# Fitting a nanobody to the strands and loops of a DUF1735 protein

This site on a DUF1735 domain-containing protein posed a mixed chemical problem. Hydrophobic side chains lay among polar and charged ones, beside exposed backbone, so a nanobody had to cover greasy surface without stranding hydrogen-bonding groups. All structures and binding outcomes here were computed, and none was measured.

Target: MLKNIKWIAAMMLTVSMLVSCKEDFPVDEDGLLITGRSQCYVSNFELLGPDFQTVRVENPVIDTTAQTINVKVFYGTDLKNLYPQFSLVTDAKLDPKITGKEDFSDLSKPKQYTVVSGNRKVRKTYTVNLTVQTP

Starting nanobody: EVQLVESGGGLVQPGRSLTLSCAASGFTFSGNYMGWYRQAPGKQRELVAAISNGGIIYADSVKGRFTISRDNAKNSIYLQMNSLRPEDTALYYCARINFFGSKSNNVWGQGTQVTVSS

Folding the sequences together gives this model.
Amino acid sequence: MLKNIKWIAAMMLTVSMLVSCKEDFPVDEDGLLITGRSQCYVSNFELLGPDFQTVRVENPVIDTTAQTINVKVFYGTDLKNLYPQFSLVTDAKLDPKITGKEDFSDLSKPKQYTVVSGNRKVRKTYTVNLTVQTP
Amino acid sequence: EVQLVESGGGLVQPGRSLTLSCAASGFTFSGNYMGWYRQAPGKQRELVAAISNGGIIYADSVKGRFTISRDNAKNSIYLQMNSLRPEDTALYYCARINFFGSKSNNVWGQGTQVTVSS
């Protein structure tokens, strides 16, 4: 009887060790894990208005070779008060990070955003080309 | 199974602070937006703050008072709520947020009540 309790305790201890075994990667200044991934691209791009609803007419066109994002927004969009949102490849981040709303009203000066890979060694700057849907 | 568990809600006096916590399981944060929504009585659920590898959003009503943060080692996000007001009273939900598709793809926690009252 005591032998079975010892085996059960050993199994529980083993399971606990497996659950608590984690690789500790260093974190960067934003509290994000630094990994071994070198991929560095934008997979999706959203623009939200002040009500946090999309202002995109359609999905953006993202060219990871040219490093461009072409996005069209509804006629009448308040371009000074937009919240850009990025889907990035695994473990990548923006640097600098977005901390609030952004002003896209100067269509002649496209905004730029830099993606940094998971290993923090690859940096690629994307240009957001915003157009407004004609009425 | 994806799970989000909120904690840290309670009753506090105006001008005081609370920290909400959300522990996530069943997925990694990488590539996901995480955040906090709230629903006051008689109102629709609204975004409070969101965080991703790309940056942070705050609703205008909480900007400067609330701070969202993330701890990848604990697979958790936090909401530090300072200078609380009676109008911050709501049920606060942790969410994995899908800004790029149907809102029905959000994953929600059970909610934690925050009540700001003297």

Numbering runs sequentially along each chain, without an antibody scheme. Every replacement was in the nanobody, and each trial was built on and compared with the incumbent, the best design so far.

## CDR1 and the CDR2 turn

Trial 1 made Gly31→Asp in CDR1, where the glycine had no lasting contact with the target. As a result, predicted affinity decreased. The variant could not be placed reliably, leaving the cause unclear.

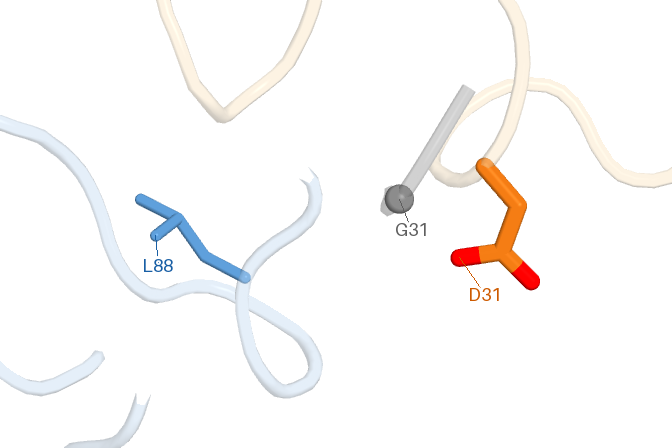
Gly31→Asp near target Leu88, with the old side chain gray, the new one orange and target residues blue. In every panel, a dashed line is a polar contact in that particular model; the text goes by what most predictions agree on, which may be fewer bonds.

Trial 2 combined Asn53→Phe and Ile56→Met in CDR2. Asn53 had rested against target Leu32 and Lys93 and hydrogen-bonded to the backbone of target Ala92 and Leu94, while Ile56 paired its backbone with target Ile98. The modelled effect on binding was negative, with no dependable complex. Phenylalanine lacks asparagine's hydrogen-bonding amide, a plausible cost, although neither replacement was tested alone.

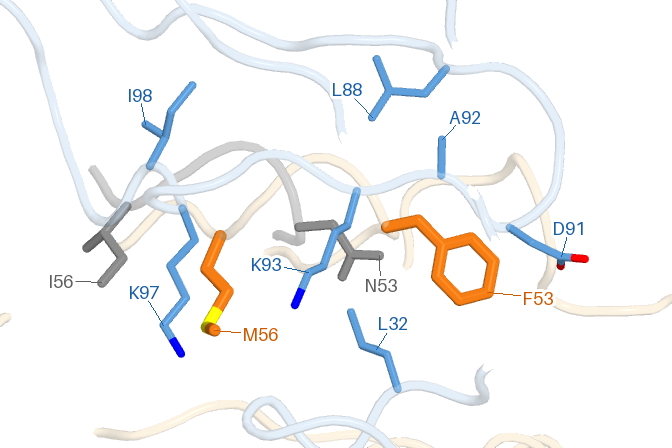
Asn53→Phe and Ile56→Met with target Leu32, Ala92, Lys93 and Ile98.

Trial 3 tried Gly55→Phe at a CDR2 glycine that only grazed target Lys97 and Ile98. The calculation gave weaker binding and an uncertain orientation. A ring may have been too bulky for this turn.

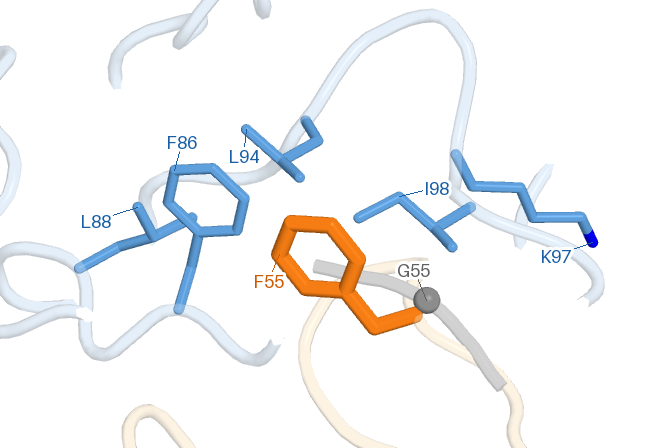
Gly55→Phe overlaid on the earlier pose, with target Phe86, Leu94, Lys97 and Ile98.

Trial 4 made Gly55→Leu at the same lightly touching position. Predicted affinity decreased, again without a settled pose. Both results suggested that the turn needed glycine's small size or backbone freedom.

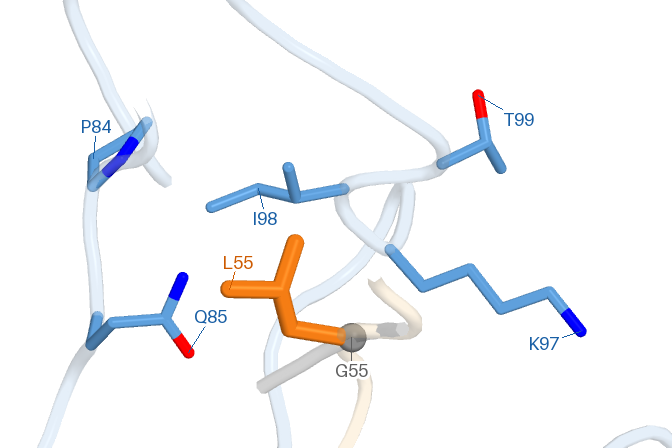
Gly55→Leu overlaid on the earlier pose, with target Gln85, Lys97 and Ile98.

## CDR3 and CDR2 across the strands and loops

Trial 5 introduced Phe100→Ile in CDR3. The ring had lain across target strand residues Asn44, Phe45, Glu46, Gln85, Phe86 and Ser87. The computed effect on binding was negative. No reliable geometry emerged, but a short, branched side chain probably could not cover the same surface as a flat ring.

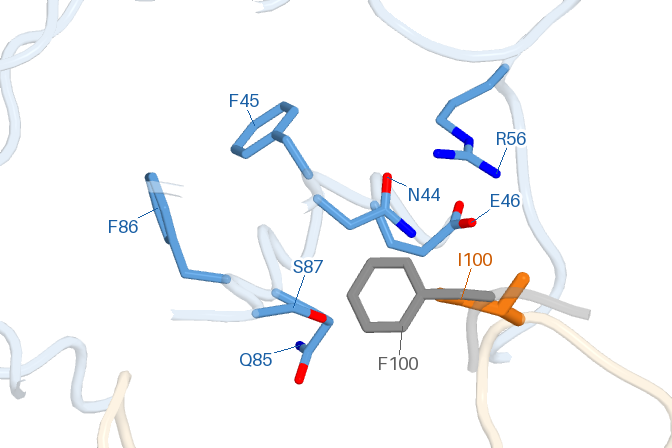
Phe100→Ile with target Asn44, Phe45, Glu46, Gln85, Phe86 and Ser87.

Trial 6 paired Asn53→Tyr, at the CDR2 residue bonded to the target's loop backbone, with Phe99→His, whose original CDR3 ring leaned on target Leu48 and Gln85. Weaker binding was computed, and the placement was doubtful. Crowding at 53 or poorer hydrophobic packing at 99 could have been responsible.

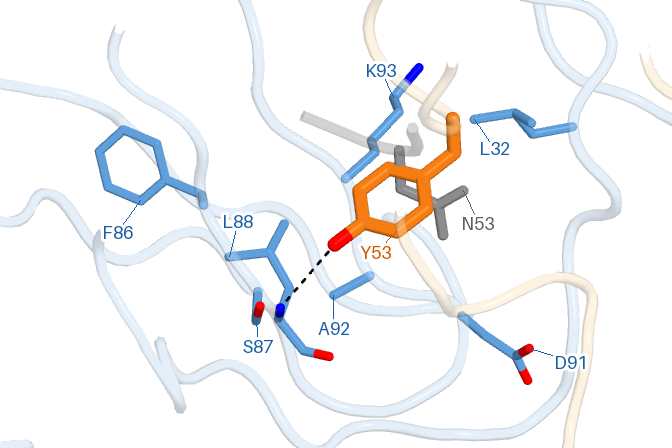
Asn53→Tyr with target Leu32, Asp91, Ala92 and Lys93.

Trial 7 changed that asparagine through Asn53→His and added Ala59→Trp, at a CDR2 alanine that brushed target Phe52. As a result, expected affinity fell, and the complex was poorly defined. Every ring tried at 53 had accompanied a loss, but always alongside another replacement, so the blame could not be assigned.

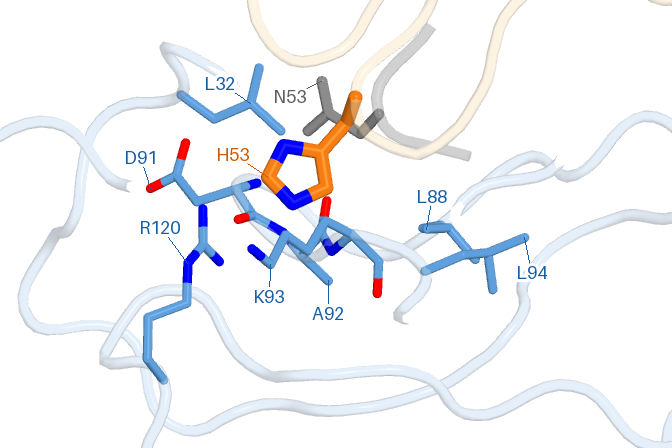
Asn53→His overlaid on the earlier pose, with target Leu32, Ala92, Lys93 and Leu94.

## The rim of the interface

Trial 8, still on the starting design, made Asn105→Asp at a CDR3 position with no persistent target partner. The predicted effect on binding was positive, and the variant became the incumbent. Asp105 found no partner either, and nanobody Ser30 lost its hydrogen bond to the backbone of target Asp91. The contacts did not explain the gain.

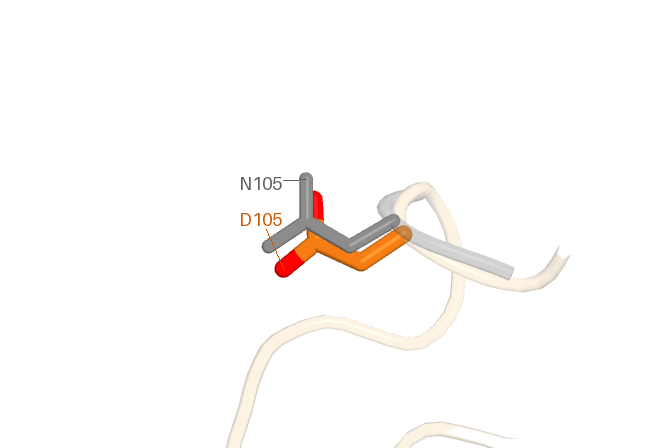
Asn105→Asp, with no target residue near enough to draw.

Trial 9 made Ser30→Arg in CDR1, where the serine now only skimmed target Asp91. Tighter binding was computed, and the replacement was kept. Arg30 formed a salt bridge with target Asp91, although it also approached the positive target Arg37. The attraction apparently outweighed that repulsion.

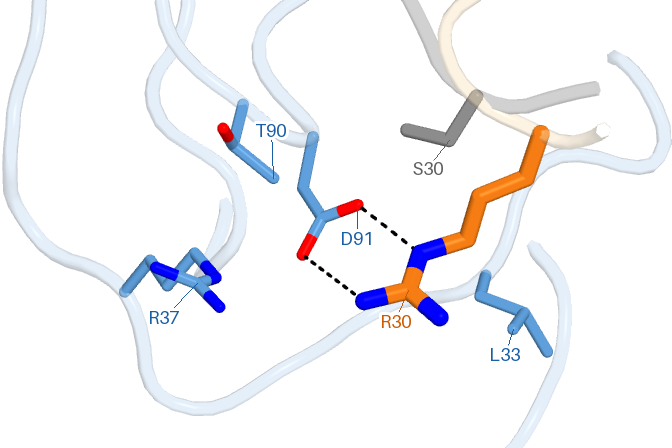
Ser30→Arg with target Leu33, Arg37, Thr90 and Asp91.

Trial 10 tested Lys103→Gly at a CDR3 lysine in glancing contact with target Gln53. Predicted affinity dropped sharply, leaving no trustworthy pose. So slight a contact hardly explained the loss; glycine may have loosened the loop carrying Phe99 and Phe100.

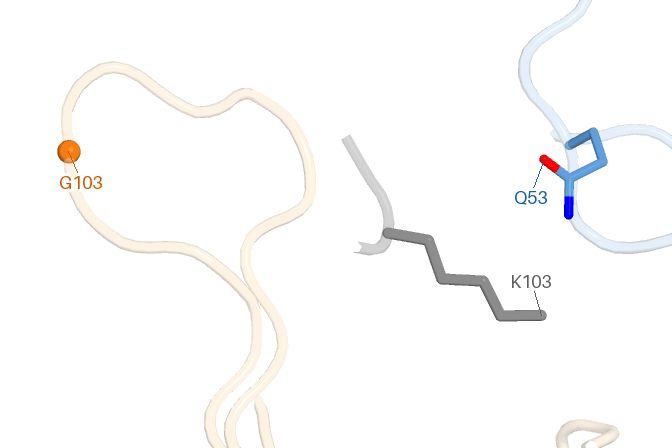
Lys103→Gly overlaid on the earlier pose, with target Gln53.

## The aromatic center and the backbone pairing

Trial 11 combined Tyr33→Glu with Phe99→His. In CDR1, Tyr33 had covered target Gln85 and Phe86 and hydrogen-bonded to the latter's backbone, while Phe99 met target Leu48 and Gln85. The modelled effect was strongly negative, with no secure placement. Lost packing or an acid brought near target Glu46 could have contributed, but the replacements were not separated.

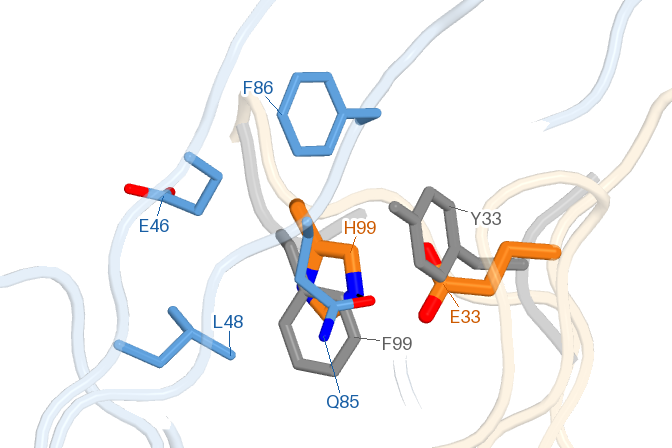
Tyr33→Glu and Phe99→His with target Glu46, Leu48, Gln85 and Phe86.

Trial 12 made Ile56→Asn where CDR2 bonded backbone to backbone with target Ile98. Binding was computed to be weaker. That bond survived, but nanobody Tyr33 lost its packing against target Phe86, suggesting that isoleucine helped position the surrounding interface indirectly.

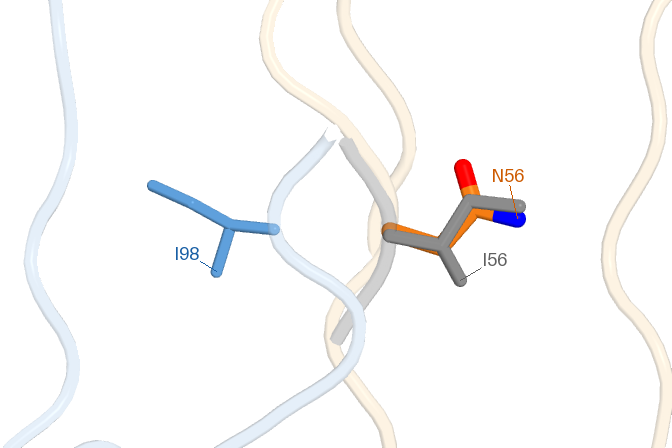
Ile56→Asn with target Ile98.

Trial 13 applied Phe100→Thr to the ring spanning the target's strands. As a result, predicted affinity fell steeply. No convincing complex formed, and small, polar threonine presumably left much of that surface uncovered.

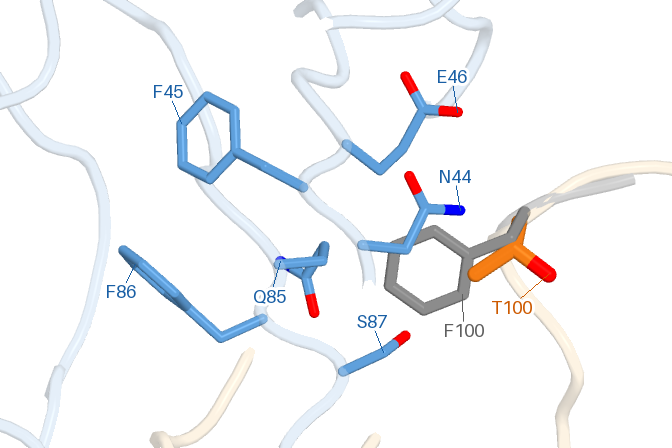
Phe100→Thr with target Asn44, Phe45, Glu46, Gln85, Phe86 and Ser87.

Trial 14 changed both CDR3 rings touching target Gln85, through Phe99→Tyr and Phe100→Leu. The expected effect on binding was strongly negative, and the orientation was unresolved. The added hydroxyl at 99, the missing ring at 100, or both may have spoiled the fit.

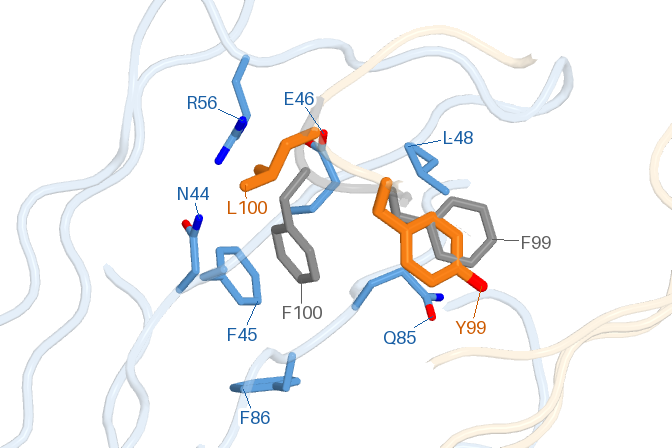
Phe99→Tyr and Phe100→Leu overlaid on the earlier pose, with target Phe45, Glu46, Leu48 and Gln85.

Trial 15 made Phe100→Tyr, adding only a hydroxyl to the ring lying across the strands. Far weaker binding was computed, without a credible pose. Aromaticity alone was evidently insufficient; the hydroxyl may have lacked room or a hydrogen-bond partner.

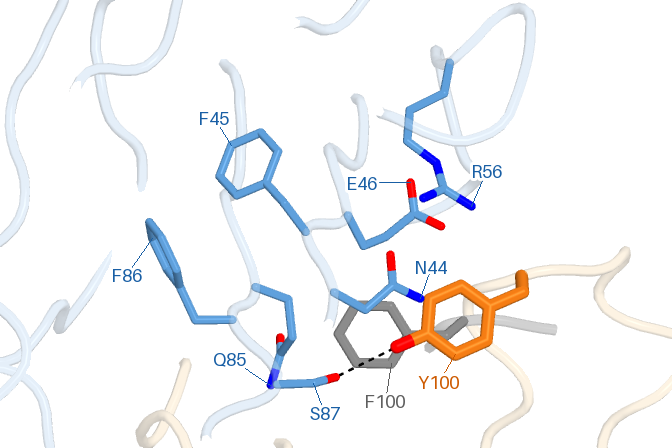
Phe100→Tyr with target Asn44, Phe45, Glu46, Gln85, Phe86 and Ser87.

## Small side chains around the center

Trial 16 combined Gly31→Asp with Gly54→Ser. Gly31 had no regular partner, while Gly54 in CDR2 shared a backbone hydrogen bond with target Ile98. Predicted affinity increased, and both replacements entered the incumbent.

Ser54 kept the backbone bond and added packing against target Phe86 and Leu94. Asp31 met target Thr90 and hydrogen-bonded to the backbone of target Asp91, despite their like charges. Nanobody Arg30 also no longer sat close to target Arg37. Gly31→Asp alone had fared worse in trial 1, but that design lacked Arg30 and Asp105, so the gain could not be credited to serine alone.

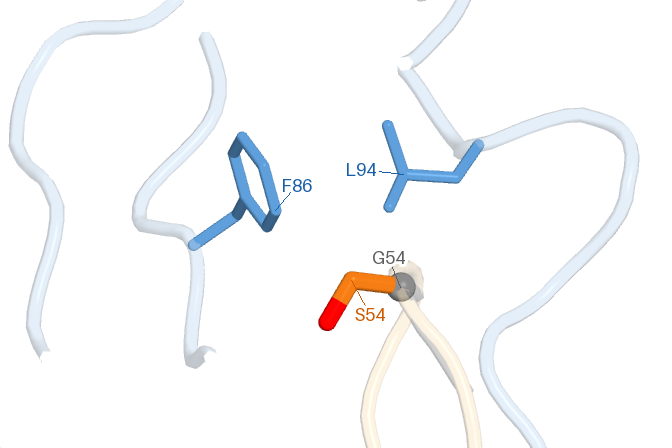
Gly54→Ser with target Phe86 and Leu94.

Trial 17 made Ser104→Asp at a CDR3 serine with no sustained target contact. The computed effect on binding was strongly negative. The pose was uncertain and the contacts offered no explanation. Since aspartate had helped next door at 105, overall charge seemed a poor guide.

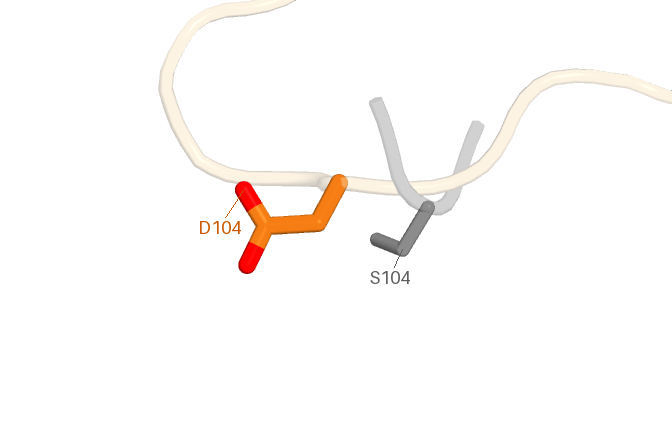
Ser104→Asp overlaid on the earlier pose, with no target residue near enough to draw.

Trial 18 tried Ala59→Leu at the alanine just touching target Phe52. The calculation gave much weaker binding and no reliable arrangement. Limited room would fit both this result and the earlier variant containing Trp59.

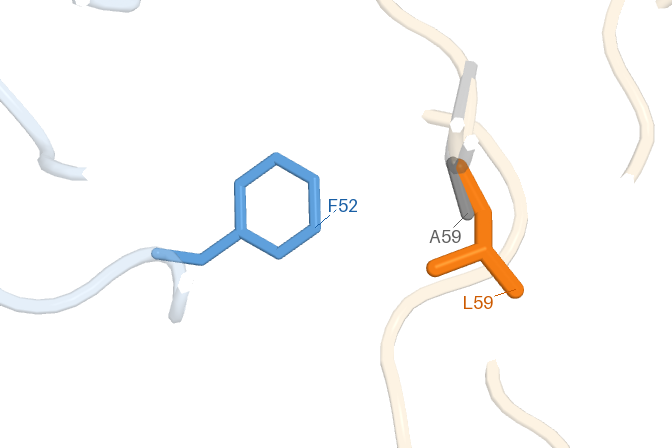
Ala59→Leu overlaid on the earlier pose, with target Phe52.

## The whole interface

The best design came from trial 16 and carried Ser30→Arg, Gly31→Asp, Gly54→Ser and Asn105→Asp. Its predicted binding was far better than the start's, with a confidently modelled interface.

Final nanobody: EVQLVESGGGLVQPGRSLTLSCAASGFTFRDNYMGWYRQAPGKQRELVAAISNSGIIYADSVKGRFTISRDNAKNSIYLQMNSLRPEDTALYYCARINFFGSKSDNVWGQGTQVTVSS

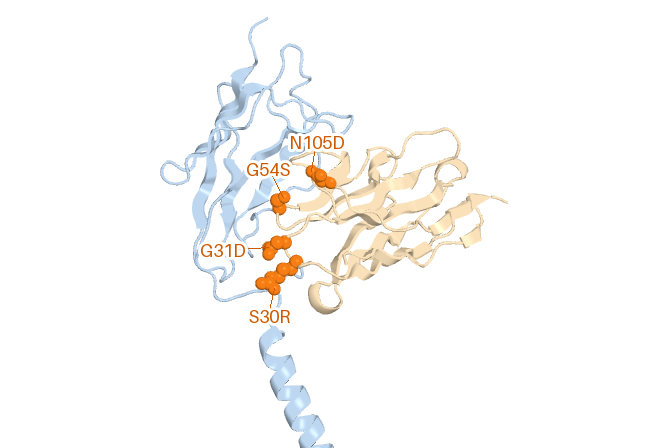
The final complex, with the target pale blue, the nanobody pale orange and side chains that differ from the start as orange spheres.

The predictions favored an aromatic center of nanobody Tyr33, Phe99 and Phe100 around target Gln85, with phenylalanine preferred over every alternative tried at 100. Beside it, nanobody Leu47 and Ile57 covered target Phe52, although neither was varied. CDR2 held the target's loop backbone through Asn53, Ser54 and Ile56, and did best with an amide at 53, a small residue at 54, glycine at 55 and isoleucine at 56.

At the rim, the models favored specifically placed charges. Nanobody Arg30 paired with target Asp91 and lay against target Leu33, while nanobody Asp31 reached the backbone of target Asp91. The unchanged framework Asp60 formed a salt bridge with target Lys101, and nanobody Asp105 helped without a steady contact.

The predictions argued against bulk at nanobody positions 55 and 59, glycine at 103 and aspartate at 104. On the weaker evidence of paired replacements, they also discouraged rings at 53 and more polar side chains at 33 and 99.